Target, an Ig-like domain-containing protein from unclassified Candidatus Rokubacteria (possibly a single domain of it): MGRSGRALGLVALGLLALGAPAGAGAAEPVRCASIKTVRVSDLGMTPSPLPQGEAVQRWVAKLEVAGSGECAVRLRVREGARPASVELVWTLRPGLNVIPIPGAPGFRVAAGTPCFHVAADLRGGARPLDGPRFCAKRQSGSPPAFTLE

Starting nanobody (VHH), numbered sequentially along the chain: QVQLQESGGGLVQAGGSLRLSCTVSGRISDIYLMGWFRQAAGKGREFVAAMISVFNSTYHTDSVKGRFTISKDSAKNTMYLQMNSLKPEDTAVYYCAHGVITGSVNPPTDYDNWGQGTQVTVSS

The predicted pose of the binder on its target:
Amino acid sequence: MGRSGRALGLVALGLLALGAPAGAGAAEPVRCASIKTVRVSDLGMTPSPLPQGEAVQRWVAKLEVAGSGECAVRLRVREGARPASVELVWTLRPGLNVIPIPGAPGFRVAAGTPCFHVAADLRGGARPLDGPRFCAKRQSGSPPAFTLE
Amino acid sequence: QVQLQESGGGLVQAGGSLRLSCTVSGRISDIYLMGWFRQAAGKGREFVAAMISVFNSTYHTDSVKGRFTISKDSAKNTMYLQMNSLKPEDTAVYYCAHGVITGSVNPPTDYDNWGQGTQVTVSS
Repeated sequence: MGRSGRALGLVALGLLALGAPAGAGAAEPVRCASIKTVRVSDLGMTPSPLPQGEAVQRWVAKLEVAGSGECAVRLRVREGARPASVELVWTLRPGLNVIPIPGAPGFRVAAGTPCFHVAADLRGGARPLDGPRFCAKRQSGSPPAFTLE
Repeated sequence: QVQLQESGGGLVQAGGSLRLSCTVSGRISDIYLMGWFRQAAGKGREFVAAMISVFNSTYHTDSVKGRFTISKDSAKNTMYLQMNSLKPEDTAVYYCAHGVITGSVNPPTDYDNWGQGTQVTVSS
């Protein structure tokens, strides 16, 4: 994994599996209860600008985290349902989190104006985190290139 | 290796302005952290401002927000700290620093390379 400001926390046990025979409705524990909110405030990619036809090497996500403690989550950059990055385990901590995330092997930005978000399993299943849209902007040139906005 | 050289320090009256420069040489990766720290006499190094290469946003300690601005000129391989409305408590040796991104910008331990420092003295 890439370098982090703190060691990855305990393998937190997002594996709080319920037993198969739940006949009565048992409430599931809230995953990452120590984390109140997570907002993606910025997203970058490298290289930037990205020349058309080149693969994205890394994404860098800027997350603003509110909460009382840490929690390990699985993160991924996505374009809709399409994975744009590998899945990365990251221990969120209150405050600013700046997270480099390796690009999916050979991932290239699609034609048009594709938009990206960060998904995480903060509350059990992988879901988009709050934040603005981050969309590729094509810049004219030889060759044409993309930047995120 | 990344090498850093500060310039632009000096003596200035309170309320005045200075612009510090940090000339960067050597191999710079595509993702990096650059920062300014300061050290007043008898104190430890204090975070002032930082920027991360892939974002346009910048970070400033509360005491300098609105007065100090970090920026860069990529053509000259130079980072700047524009310091306005200077106060006597801004008197310190100012250091520029380069590091890798670790998930924070404040701790000096996140920075691998340091300049030699430039003195800023703000008189009453």

All structures and changes in binding described here are computational predictions, and none has been confirmed by measurement.

## Mutant 1: V100E

There is reason to expect that V100E makes binding neither stronger nor weaker. Binder position 100, in CDR3, has no steady target contact as either valine or glutamate, which may be why a new negative charge matters so little. The starting design remains the template, the best design so far, on which each mutant is built.

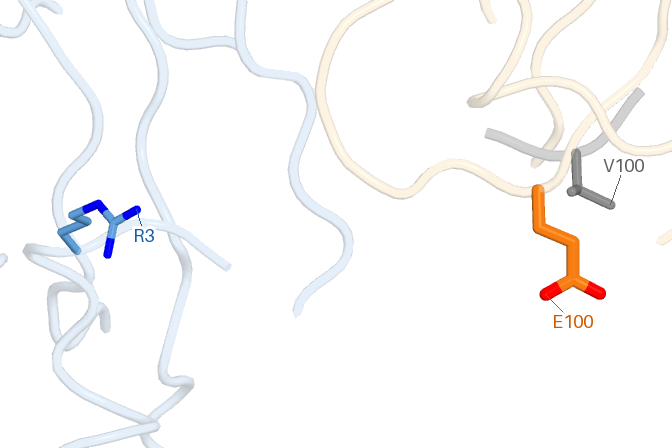
V100E is shown with target R3, with the old side chain in gray, the new one in orange and the target in blue. Only one of the repeated predictions is pictured each time, with dashes for its possible hydrogen bonds; the discussion ignores those that don't recur across predictions.

## Mutant 2: F55N and T102I

Following F55N and T102I, predicted affinity decreases relative to the template. In CDR2, F55 packs against target strand residues D42, L43, V60 and K62, whereas T102 in CDR3 only grazes target W90. The mutant cannot be placed reliably on the target. Exchanging a broad aromatic ring for a small polar amide is the likelier cause, although the substitutions are not tested separately. Neither is kept.

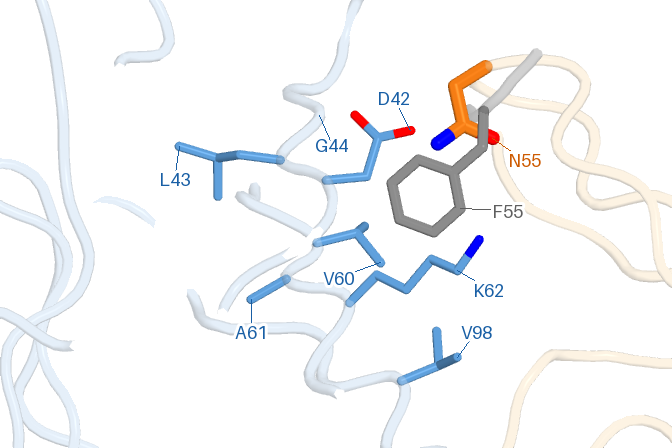
F55N is shown near target D42, L43, V60 and K62, with the mutant laid onto the template's pose.

## Mutant 3: D30L

After D30L, the computed affinity is lower. In CDR1, D30 forms a salt bridge with target R58 and both hydrogen-bonds to and packs against target T46. Leucine is similar in size but can supply neither the charge nor the hydrogen bond, which plausibly explains the decline and the uncertain binding mode. D30 is retained.

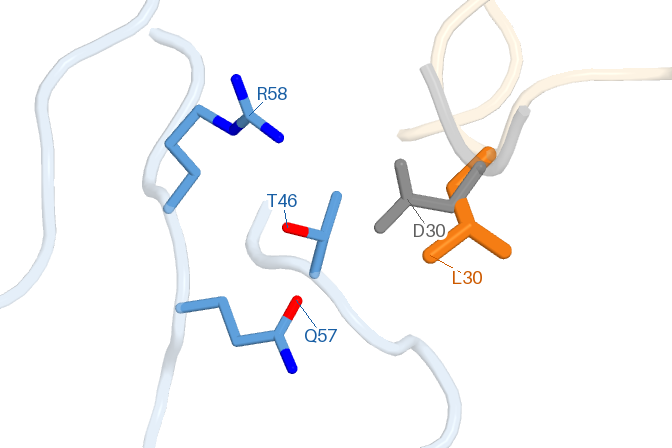
D30L is shown with target T46, Q57 and R58.

## Mutant 4: D30G and I31R

Together, D30G and I31R are predicted to be an affinity-reducing change. Glycine removes the carboxylate that pairs with target R58. Arginine replaces the neighboring I31, which packs against target T46, R58 and V60, and could bring a second positive charge close to R58. Either effect might contribute, but no dependable model of the complex emerges to distinguish them. The template is unchanged.

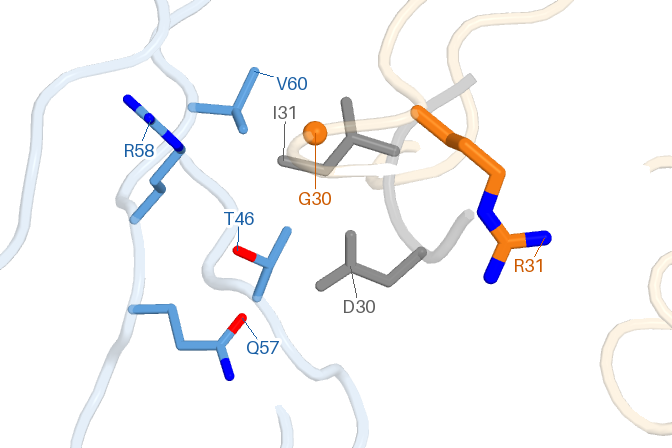
D30G and I31R are shown with target T46, Q57, R58 and V60.

## Mutant 5: I31F and G103Q

If the binder acquires I31F and G103Q, the complex is expected to be about as stable as before. F31 preserves packing against target R58 and V60 and exchanges T46 for P100, suggesting room for a larger hydrophobic group. In CDR3, G103 lies only loosely against target L96, N97 and V98, and Q103 is similarly peripheral, brushing W90, R93, L96 and N97. The pair is not carried forward.

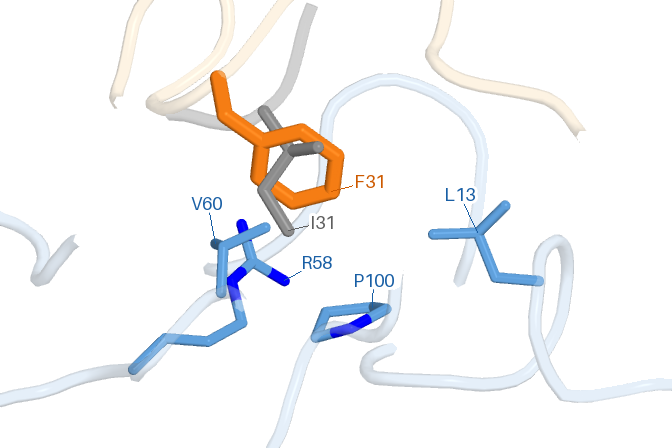
I31F is shown near target R58, V60 and P100, with the old binder laid onto the new pose.

## Mutant 6: L33I and T102S

Next to the template, the mutant carrying L33I and T102S is predicted to bind better. CDR1 position 33 has no steady target contact before or after. T102 grazes target W90, and the smaller S102 makes only marginal contact with R6, W90 and V98. These contacts do not explain the gain, and neither substitution can be credited alone. The mutant becomes the template, and in its model binder G103 forms a backbone-to-backbone hydrogen bond with target V98.

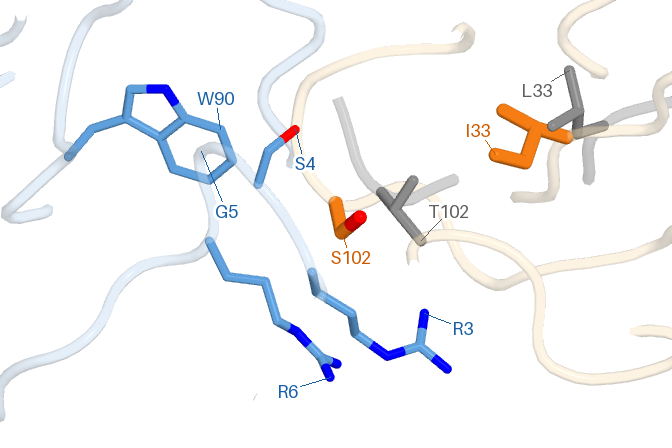
L33I and T102S are shown with target R3, S4, R6 and W90.

## Mutant 7: G103L and S104F

G103L with S104F can be expected to make binding much weaker. In the template, G103 holds the CDR3 backbone against target V98, while S104 scarcely reaches target S4 and L96. The mutant has no well-defined position on the target. With the backbone this close to the target strand, a side chain at 103 may crowd the interface or restrict a conformation open to glycine. The tolerated G103Q was made in a template lacking that hydrogen bond. A contribution from F104 cannot be excluded, and both substitutions are dropped.

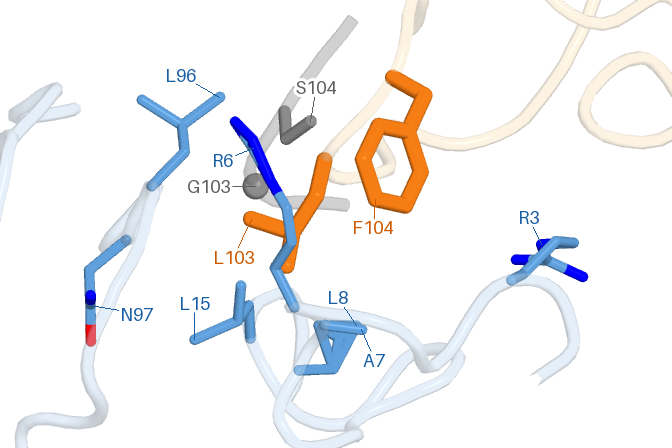
G103L and S104F are shown with target R3, R6, L96 and N97.

## Mutant 8: S57Y

With the template as reference, modelled affinity decreases following S57Y. In CDR2, S57 hydrogen-bonds to target K62, whereas Y57 only packs against that lysine. The binder also shifts, and its V54 gains packing against target G44. The added nonpolar contact apparently does not compensate for the loss of a small, well-placed hydroxyl. S57 is retained.

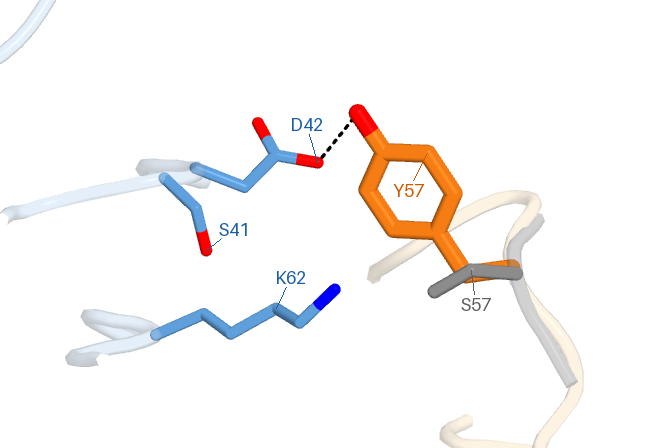
S57Y is shown with target S41, D42 and K62.

## Mutant 9: I31V and I52V

After I31V and I52V, the predicted affinity is about the same. Each substitution removes one carbon from a branched hydrophobic side chain. V31 loses target T46 but still packs against R58 and V60, and V52 in CDR2 keeps the contact with target V98. Both sites appear to tolerate modest trimming while their main packing survives. The template stays as it is.

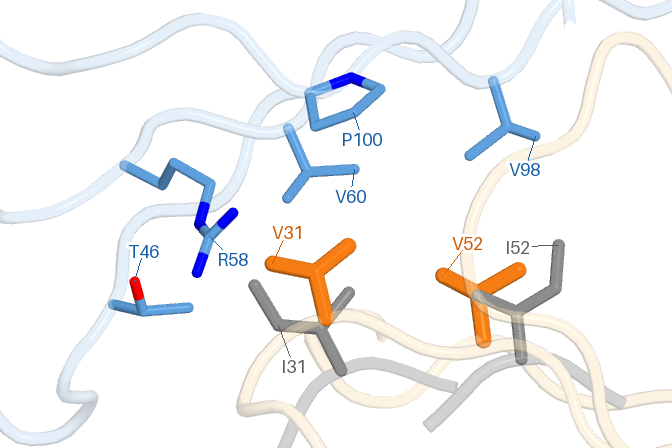
I31V and I52V are shown with target T46, R58, V60, V98 and P100.

## Mutant 10: S102T and S104Y

The combination of S102T and S104Y is computed to be an affinity-enhancing change. Position 102 returns to threonine and has no steady target contact. Where S104 made only glancing contacts, Y104 packs against target W90, R93 and N97 and hydrogen-bonds to the backbone of T91. Tyrosine suits such a mixed surface, since its ring can lie against aromatic and long polar side chains while its hydroxyl finds a polar partner.

The binder shifts as well. Its F55 gains packing against target V98, and its V105 gains a backbone-to-backbone hydrogen bond with target L96. In CDR1, D30 and I31 lose packing against T46, and I31 also loses R58. The contacts point to Y104 as the main contributor, although it is not tested alone. This mutant becomes the template.

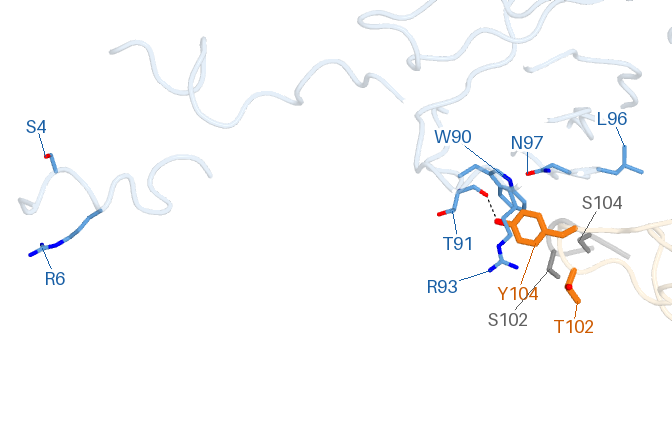
S102T and S104Y are shown with target W90, T91, R93, L96 and N97.

## Mutant 11: F55Q and G103N

With F55Q and G103N, the complex is predicted to be far less stable. Glutamine replaces the ring that covers target D42, L43, V60, K62 and V98, and asparagine adds a side chain where G103 meets the backbone of V98. No reliable binding mode is found. The result resembles those of mutants 2 and 7, so both positions may contribute. Neither substitution is kept.

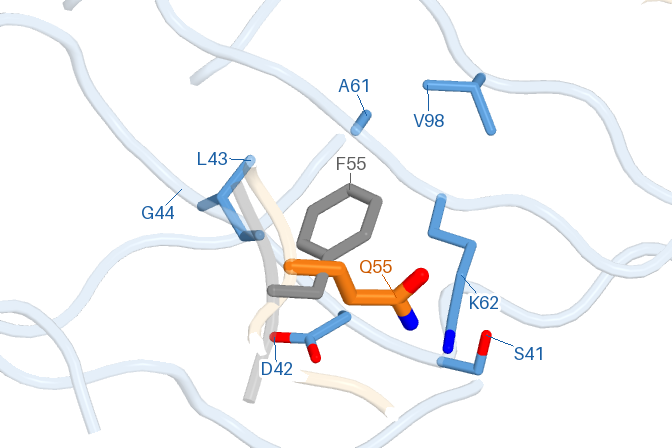
F55Q is shown near target D42, L43, K62 and V98, with the mutant laid onto the template's pose.

## Mutant 12: D30S

Compared with the template, the D30S mutant is expected to bind far worse. The only steady contact of D30 in this template is its salt bridge with target R58. Serine is polar but shorter and uncharged, and the mutant's placement becomes uncertain. Together with D30L, this suggests that the site needs a negative charge and that neither similar size nor polarity suffices. D30 stays.

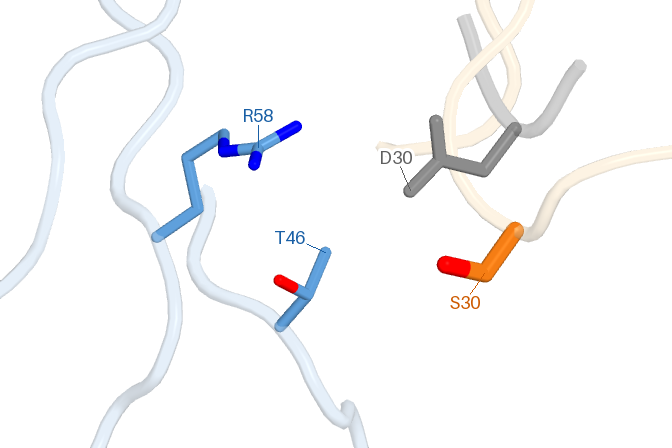
D30S is shown with target T46 and R58.

## Mutant 13: S57Y and G103F

There is reason to expect that S57Y with G103F weakens binding greatly. S57 hydrogen-bonds to both target D42 and K62 in this template, and G103 pairs with the backbone of target V98. Each now receives a bulky ring, and the complex cannot be modelled with confidence. S57Y alone gave a smaller decline in an earlier template, so F103 plausibly adds to the penalty. Both are discarded.

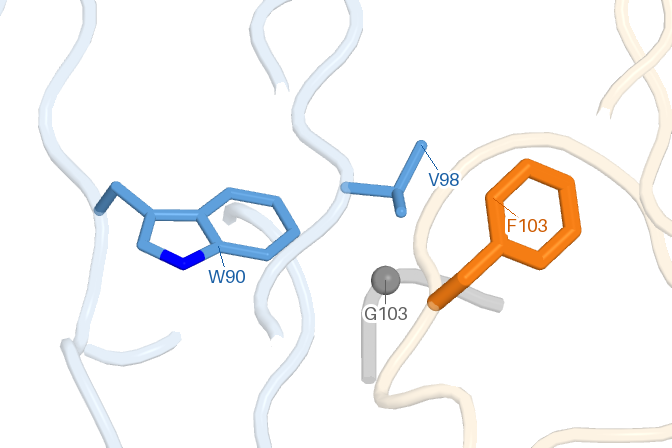
G103F is shown with target W90 and V98.

## Mutant 14: G103S and V105I

Following G103S and V105I, computed affinity decreases sharply from that of the template. S103 keeps the backbone hydrogen bond with target V98 and packs against target W90, but binder Y104 loses its own packing on W90. I105 still packs against target L96 but lacks the backbone hydrogen bond that V105 made to it. Elsewhere, binder D30, I31 and F55 gain packing against target T46, R58 and G44, respectively.

Even small additions thus seem able to disturb the CDR3 fit, perhaps because serine competes with Y104 for W90 or because isoleucine displaces the backbone. The template is retained.

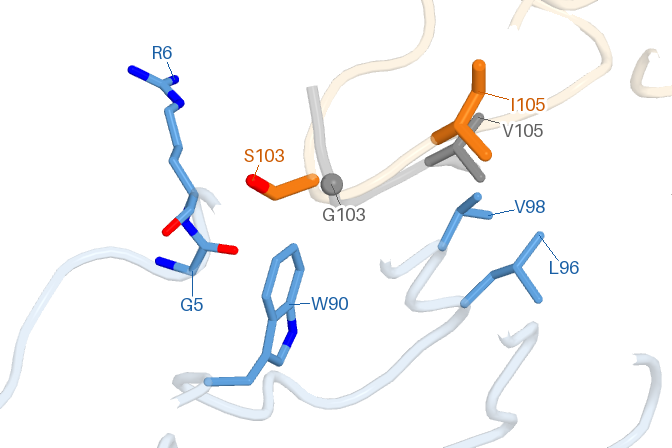
G103S and V105I are shown with target W90, L96 and V98.

## Mutant 15: N56F

After N56F, the predicted affinity is higher. Position 56 lies in CDR2 between the contact residues F55 and S57, yet asparagine and phenylalanine alike make only slight contact with target D42. The contacts do not account for the gain, though an indirect effect on the loop's shape is possible. This mutant becomes the template.

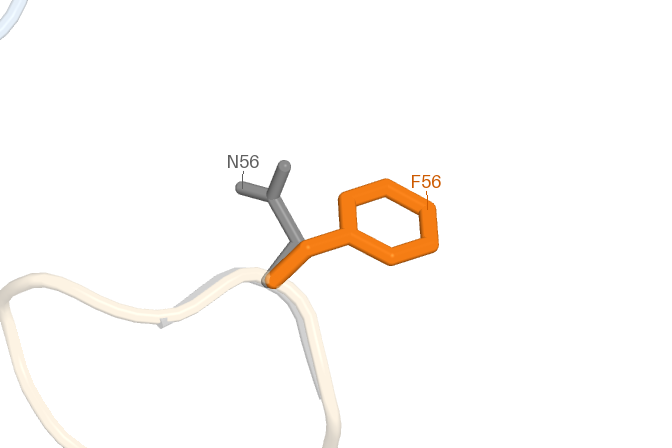
N56F is shown with the old binder laid onto the new pose and no target residue close enough to be drawn.

## Mutant 16: F55I and D112P

F55I with D112P is modelled as an affinity-reducing change. I55 keeps packing against target D42, L43, V60 and K62 but loses G44 and V98. Nearby, binder I52 picks up V98, and V54 picks up G44 and T46. In CDR3, D112 forms a salt bridge with target loop residue R3, whereas P112 has no steady contact. The smaller footprint at 55, the lost charge pair, or both could explain the decline. Neither substitution is kept.

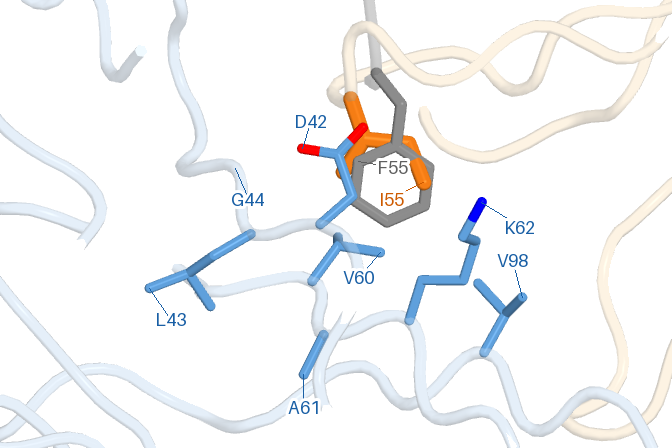
F55I is shown with target D42, L43, G44, V60, K62 and V98.

## Final design and target preferences

The best design overall is mutant 15, which carries L33I, N56F and S104Y, with position 102 back at threonine. It is predicted to bind far better than the starting nanobody, and its modelled interface is of moderate confidence.

Final sequence: QVQLQESGGGLVQAGGSLRLSCTVSGRISDIYIMGWFRQAAGKGREFVAAMISVFFSTYHTDSVKGRFTISKDSAKNTMYLQMNSLKPEDTAVYYCAHGVITGYVNPPTDYDNWGQGTQVTVSS

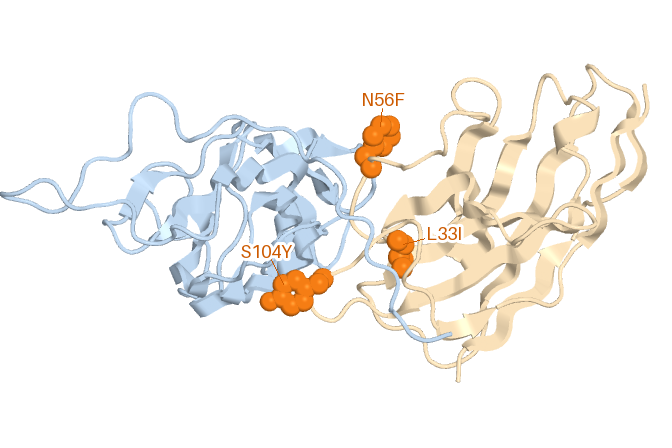
The final complex is shown with the target in pale blue, the binder in pale orange and the side chains that differ from the start as orange spheres.

On the target strands, the predictions favor an acidic residue at binder position 30 opposite R58, a broad aromatic ring at 55 across D42, L43, G44, V60, K62 and V98, and a small hydroxyl at 57 for K62. Binder positions 31 and 52 accept some variation in hydrophobic size. I33 and F56 accompany predicted gains without a clear contact-based explanation.

In CDR3, the predictions favor G103 and V105, whose backbones pair with target V98 and L96, flanking a tyrosine at 104 that covers W90, R93 and N97 and reaches the T91 backbone. An acidic residue at 112 facing target R3 may also help. They disfavor losing the charge at 30, placing a polar amide at 55 or a bulky ring at 57, and adding a side chain at 103 once its backbone is paired with the target, although the evidence at 55 and 103 comes entirely from double mutants.